Interviewer: How does a binder grip a surface where exposed aromatic and aliphatic side chains sit among lysines and acids?

Designer: It has to cover the greasy groups while accommodating both kinds of charge. That is the problem at this site on the guanine nucleotide exchange domain protein from Rotaria's translation elongation factor EF1B beta/delta subunit. None of these binders has been made or tested; structures and binding effects alike are predictions.

Interviewer: The target is: MADNTSSVQSPAASSPGSAAVDKSIIVFDIKPWDLETDMQELEKNIRSIETDGLIWGASQLVPVAYGVQKLQISCVIEDDKVGVDFLEEHIMEFENDVQSVDIVSFQKI

The starting minibinder, 94 residues long, is: SDELAERMERLLDEYERRYPGYARYFRIMRGAHRALEPGPERAEFLRWLLNPLERASEAARRAREAGESPEEALDREPGRDLMRVVRRIYEALQ

Modelled complex:
Amino acid sequence: MADNTSSVQSPAASSPGSAAVDKSIIVFDIKPWDLETDMQELEKNIRSIETDGLIWGASQLVPVAYGVQKLQISCVIEDDKVGVDFLEEHIMEFENDVQSVDIVSFQKI
Amino acid sequence: SDELAERMERLLDEYERRYPGYARYFRIMRGAHRALEPGPERAEFLRWLLNPLERASEAARRAREAGESPEEALDREPGRDLMRVVRRIYEALQ
């Protein structure tokens, strides 16, 4: 029941001007080991990383060179709940598919 | 950047000396990055290619320092992934 929190649904029901949770948007570049990696399955695996305060966003495949592609994917994190290091570590745990992860941008929103 | 290209050249020189049976593959890697114009595309490709090469080199170095077989350490590392990458670049350049 998403709306049973009181229907006076000012998101900042409390502190005006500073009631919002601090959030950031991060864009990652995720590179595979080789050209035979199933990039759609890789994306599915990345999106399976779940933790409170993390929402995955849009993605695209971007050419690197010689047919190599990288997965460029965004997410929004609640700064107090999700660390960038946590995300990088979990992405790298797919070590048979993921060669590297790089932060393309990291901006407070 | 030029710094990444210099690192690649030095590493490939080392690998050609250490692994002469694979010299043609290292020459292919050398040709592939040199064919790209200096700039962000080449730098990204170099970083992607350098990653497995440097990991393999470090694994071999650590094995030698520990008195272990560097060749067996390389078999445990993503050295097989490196050879798949090299083969695919070779095929793309044909």

That is our first reference, and residues are the binder's unless we call them the target's. We begin with R47H+R55W in helix 3. R47 has no steady partner, while R55 rests on target W33. What is the predicted effect on binding?

Designer: Decline, and a large one. No reliable bound structure emerges, so neither mutation can be singled out.

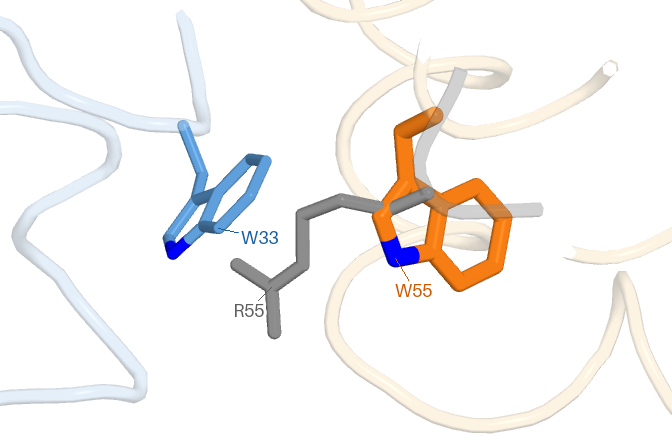
R55W beside target W33, with the old side chain gray, the new one orange and target residues blue. Each close-up shows one of several predicted models, with close polar atoms joined by dashes; the text counts only contacts that most of the models share.

Interviewer: Next is E44M+R47E. E44, also in helix 3, forms salt bridges with target K31 and K70, touches target V64 and lies near target D29. Tighter, looser or the same?

Designer: Much looser, as modelled, with no dependable placement. Losing the salt bridges may matter, but R47E changes the charge too.

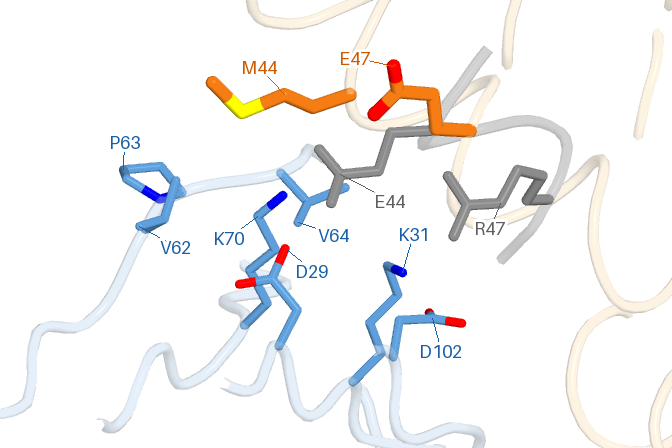
E44M+R47E with target residues including D29, K31, V64 and K70.

Interviewer: Is E44L alone, replacing that same lysine partner, better, worse or the same as the reference?

Designer: Far worse in the prediction, again without a convincing complex. Leucine probably cannot replace a polar group between two lysines.

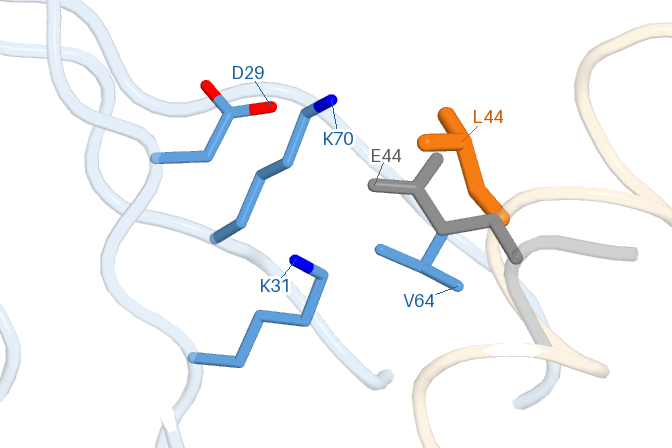
E44L with target D29, K31, V64 and K70.

Interviewer: A32, in helix 2, touches target Y66 and hydrogen-bonds to it through the backbone. R55 lies on target W33. A verdict on A32I+R55W?

Designer: Decline, predicted to be steep. The binder's position is uncertain. R55W is now common to two losses, but is isolated in neither.

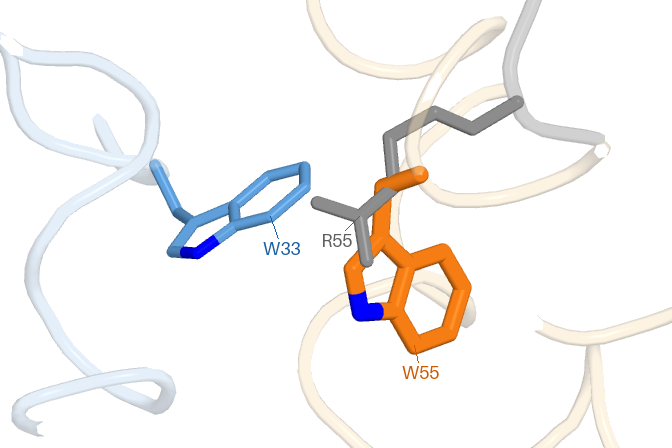
R55W with target W33.

Interviewer: A32, loop residue L36 and helix 3's F45 all meet target Y66, and F45 also touches target A65. Your verdict on A32L+L36W+F45W?

Designer: Looser, by the prediction, with no trustworthy arrangement. Three enlargements around one tyrosine may crowd it, though any one might fit alone.

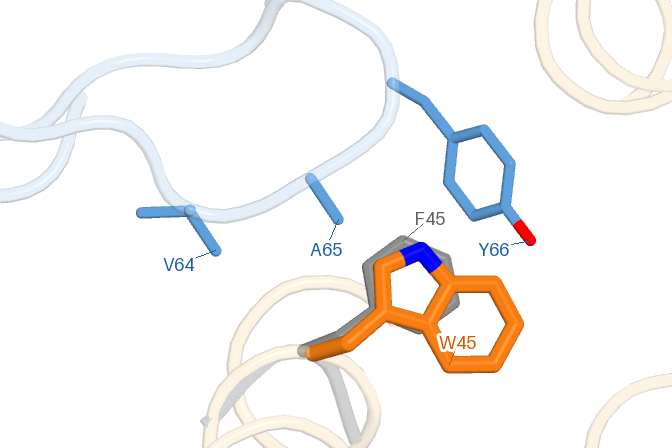
F45W with target V64, A65 and Y66.

Interviewer: In helix 5, D81 sits near the like charge of target D34, and R88 touches target L35. R47 has no regular contact. How does R47K+D81F+R88M compare?

Designer: About the same, as computed, so the reference stands. F81 reaches target W33, M88 meets target L35 and V68, and K47 stays free. E44 loses its packing against target K31, V64 and K70, so gains and losses may cancel.

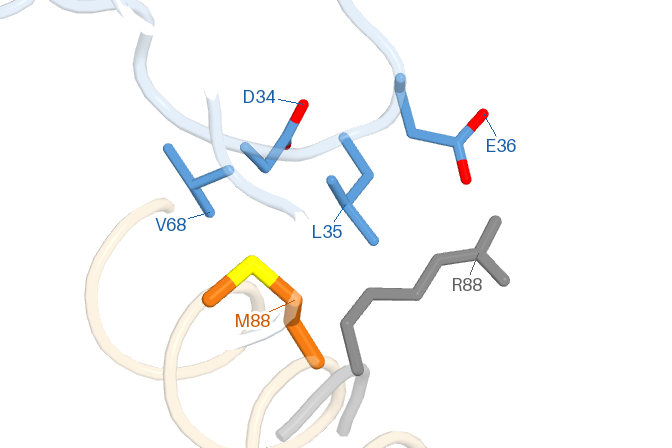
R88M with target D34, L35, E36 and V68.

Interviewer: E9D+D81A changes a helix 1 residue with no steady contact, plus that acid near target D34. In a word?

Designer: Improvement, predicted to be large, and this becomes the reference. A81 only grazes target D34, D9 has no partner, and N51 gains contact with target W33. Relief of charge repulsion is the likeliest reason, although the mutations are not separated.

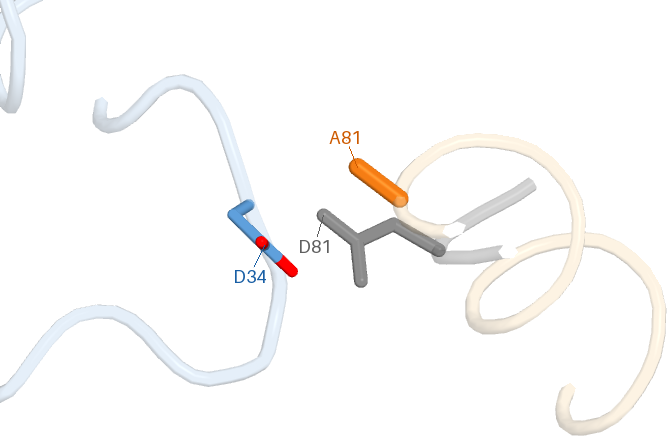
D81A near target D34, with the old binder laid onto the new pose.

Interviewer: E44D+A59R shortens the acid bridging target K31 and K70, and replaces a helix 3 alanine with no steady contact. Tighter, looser or the same?

Designer: Much looser in the model. D44 keeps both salt bridges but loses its packing, and R59 finds no partner. F45 gains target V64, but N51 loses contact with target W33 and a hydrogen bond to target Q99, and R84 stops packing against target E36. Either mutation could be responsible.

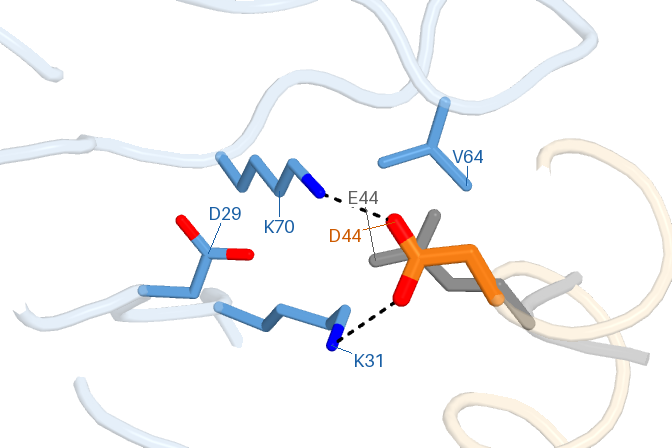
E44D with target D29, K31, V64 and K70.

Interviewer: I89, in helix 5, leans on target Y66. Is I89M better, worse or the same?

Designer: Better, as predicted, and it joins the reference. M89 keeps that contact, while L36 gains target A65, F45 gains target V64, and A81 settles against target D34. An unbranched, flexible side chain may let the surfaces fit more closely.

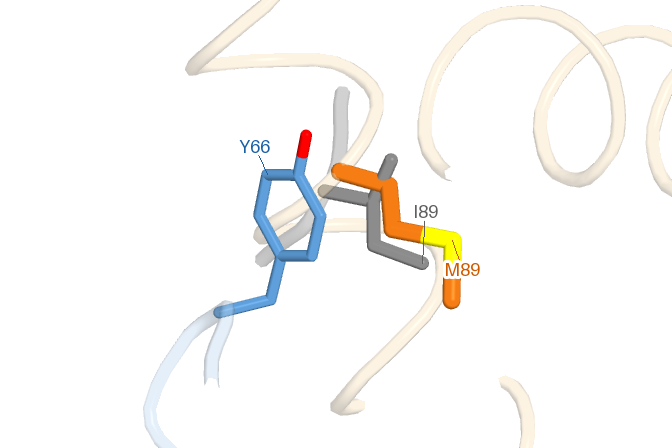
I89M with target Y66.

Interviewer: F45 now covers target V64, A65 and Y66, and R88 touches target L35 and Y66. What is the consequence of F45L+R88I?

Designer: A sharp predicted decline, with no credible docking. Both replacements are shorter and may leave the hydrophobic patch poorly covered.

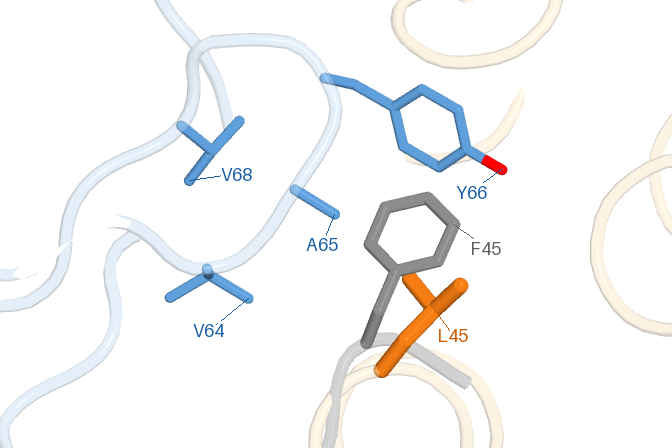
F45L with target V64, A65, Y66 and V68.

Interviewer: Your verdict on R55A, which trims the side chain lying on target W33?

Designer: Roughly the same modelled binding, so R55 stays. A55 has no steady contact, suggesting that the arginine's packing adds little.

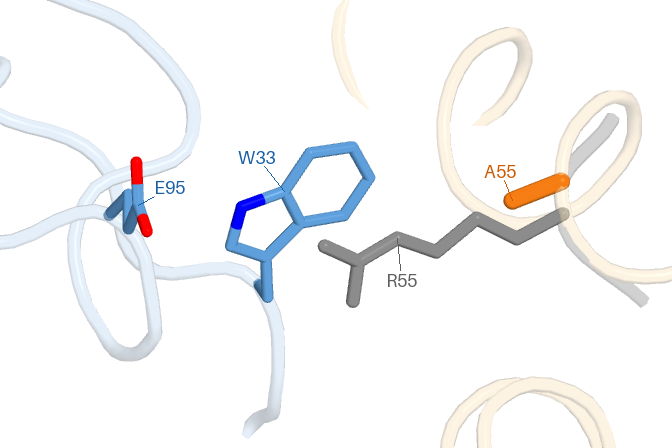
R55A with target W33 and E95.

Interviewer: A32 adjoins target Y66. W48, in helix 3, touches target K31, V68 and Q99, and hydrogen-bonds to the target's P32 backbone and Q99. Is A32Y+W48Y better, worse or the same?

Designer: Far worse, by the prediction, with no well-defined complex. Tyrosine may be too large at 32, or unable to match the indole's shape and hydrogen bond at 48.

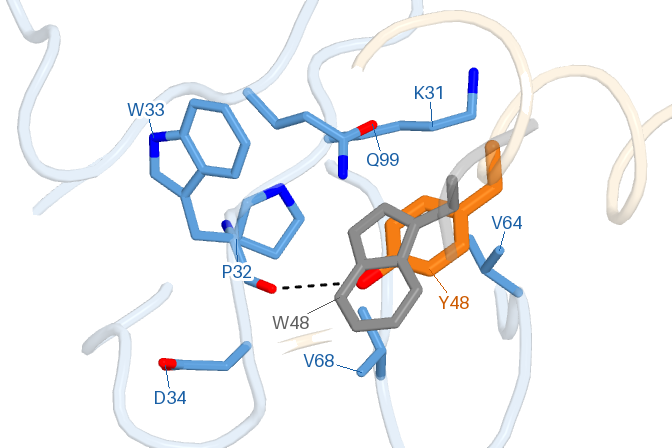
W48Y with target residues including K31, P32, V68 and Q99.

Interviewer: R27E+E44D+Y90E again shortens the partner of the target's lysines. R27 in helix 2 and Y90 in helix 5 lack steady contacts. What effect is expected?

Designer: Essentially none, and the reference stays. D44 keeps the salt bridges without the packing, and neither new glutamate engages. P78 gains target W33, V85 gains target V68, and R47 nears the like charge of target K31. Aspartate can evidently be tolerated; the contacts don't explain why its two rounds differ.

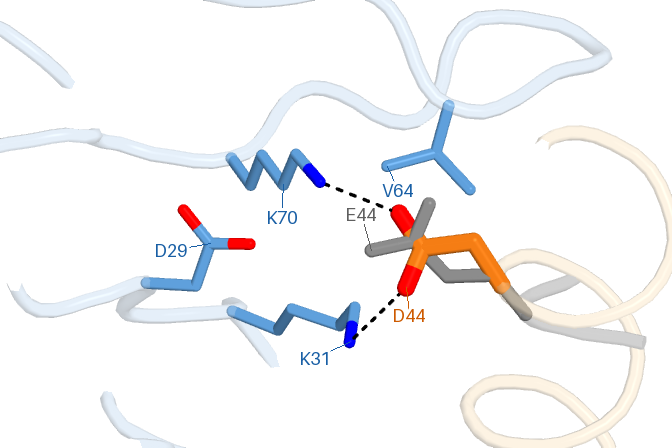
E44D with target D29, K31, V64 and K70.

Interviewer: E44Q keeps the length of that salt-bridging residue but removes its charge. Tighter, looser or the same?

Designer: Looser, as computed. Q44 still lies against target K31, V64 and K70 and hydrogen-bonds to the last, but the salt bridges go. Elsewhere, packing grows at target W33 and thins at target V64 and A65. The charge itself seems to matter.

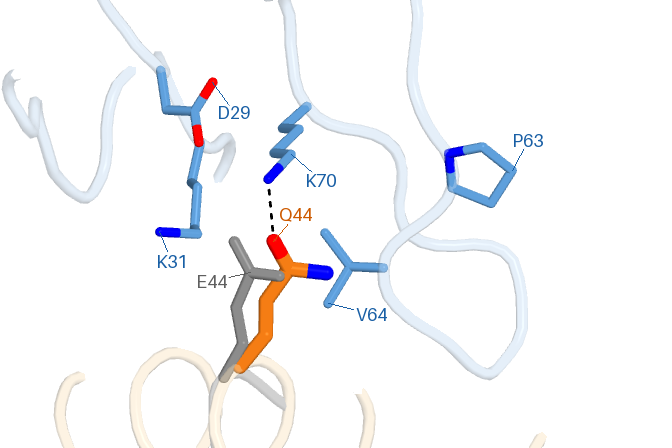
E44Q with target D29, K31, P63, V64 and K70.

Interviewer: In helix 5, R84 forms salt bridges with target D34 and E36, V85 touches target L35, and M89 touches target Y66. A verdict on R84N+V85M+M89P?

Designer: Decline, a large one in the model. The binder shifts, with N84 just brushing target W33, M85 grazing target Q99, and P89 losing contact. Lost salt bridges and a proline in a helix are both plausible causes.

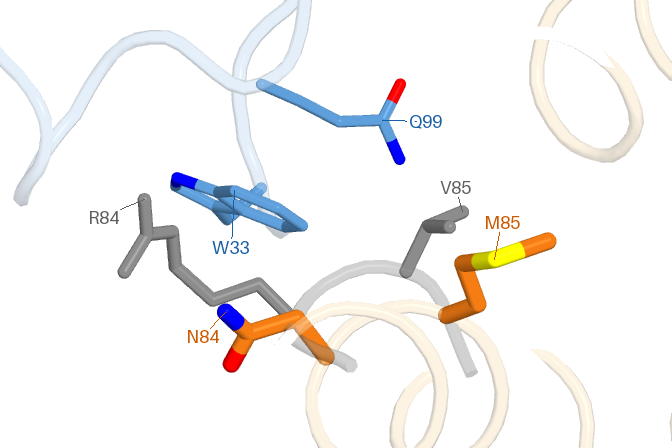
R84N+V85M with target W33 and Q99, the old binder laid onto the new pose.

Interviewer: A81 sits against target D34. How does A81L compare with the reference?

Designer: It is predicted to be far worse. L81 keeps that contact and adds target W33, so the contacts alone don't explain the loss. Perhaps bulk here hinders close seating, which would also fit phenylalanine's round bringing no gain.

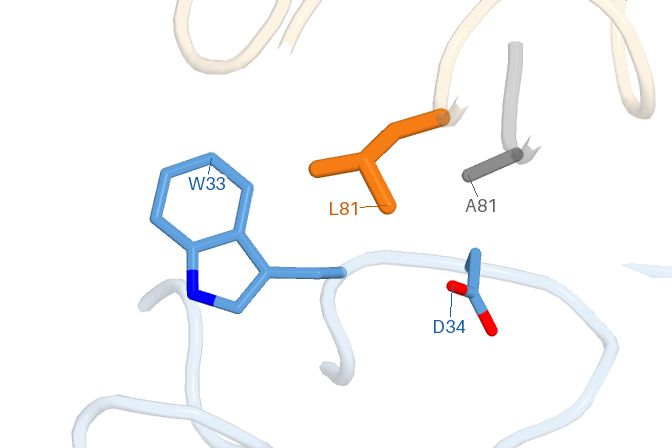
A81L with target W33 and D34.

Interviewer: F45 covers target V64, A65 and Y66, P52 in helix 3 touches target W33, and loop residue R76 has no steady partner. Your verdict on F45W+P52L+R76K?

Designer: Tighter, as modelled, and all three enter the reference. W45 covers target A65, Y66 and V68, L52 stays on target W33, and K76 is free. L36 loses target A65, and N51 loses target W33. The broader ring may suit the patch, and leucine may steady the helix, but neither is isolated. F45W's earlier loss apparently depends on context.

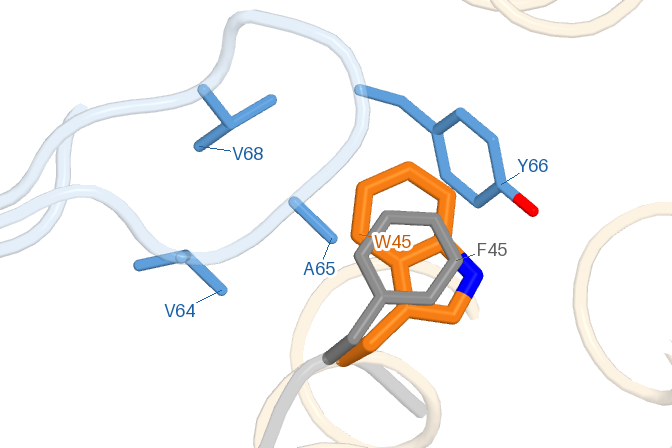
F45W with target V64, A65, Y66 and V68.

Interviewer: R55 still rests on target W33. Is R55Y better, worse or the same?

Designer: About the same in the prediction, so it is not kept. Y55 also touches target W33, and pairing the rings seems to add little.

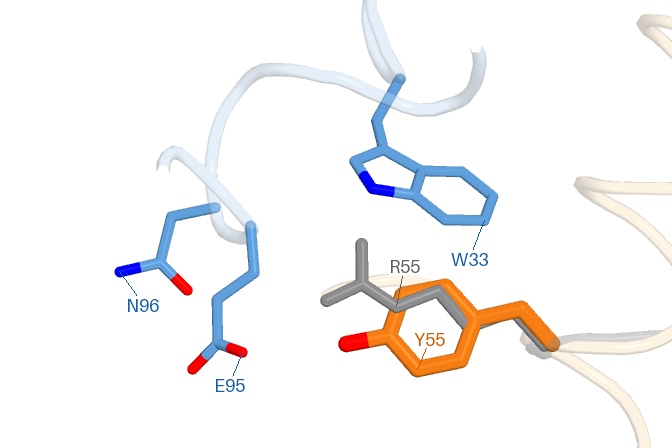
R55Y with target W33, E95 and N96.

Interviewer: Which design comes out best overall?

Designer: The one carrying E9D+F45W+P52L+R76K+D81A+I89M. It is predicted to bind far better than the start, with a confidently modelled interface.

Its sequence is: SDELAERMDRLLDEYERRYPGYARYFRIMRGAHRALEPGPERAEWLRWLLNLLERASEAARRAREAGESPEEALDKEPGRALMRVVRRMYEALQ

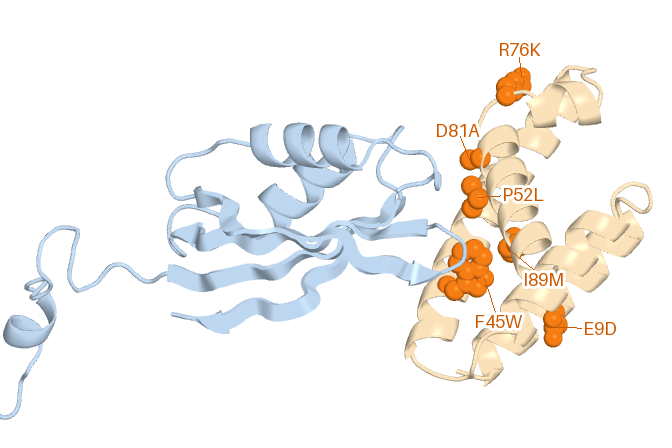
The whole final complex, target pale blue and binder pale orange, with side chains that differ from the start as orange spheres.

Interviewer: So what does this target want from a binder?

Designer: The predictions favor a hydrophobic center flanked by matched charges. Target Y66 is surrounded by A32, L36, W45, R88, M89 and A92, with methionine preferred over isoleucine at 89 and an aromatic ring kept at 45. W48 combines packing with hydrogen bonds, N51 hydrogen-bonds to target Q99, and L52 covers target W33.

Among the charges, they favor glutamate at 44 for target K31 and K70, and small, neutral alanine at 81 beside target D34. The best design also keeps R84 for target D34 and E36. Position 55 accepts alanine or tyrosine, though both variants with tryptophan there fare badly.

They argue against a neutral residue at 44 or leucine at 81. Less certainly, because those mutations come in groups, they discourage bulk at 32, smaller side chains at 45 and 48, losing R84, and proline in helix 5.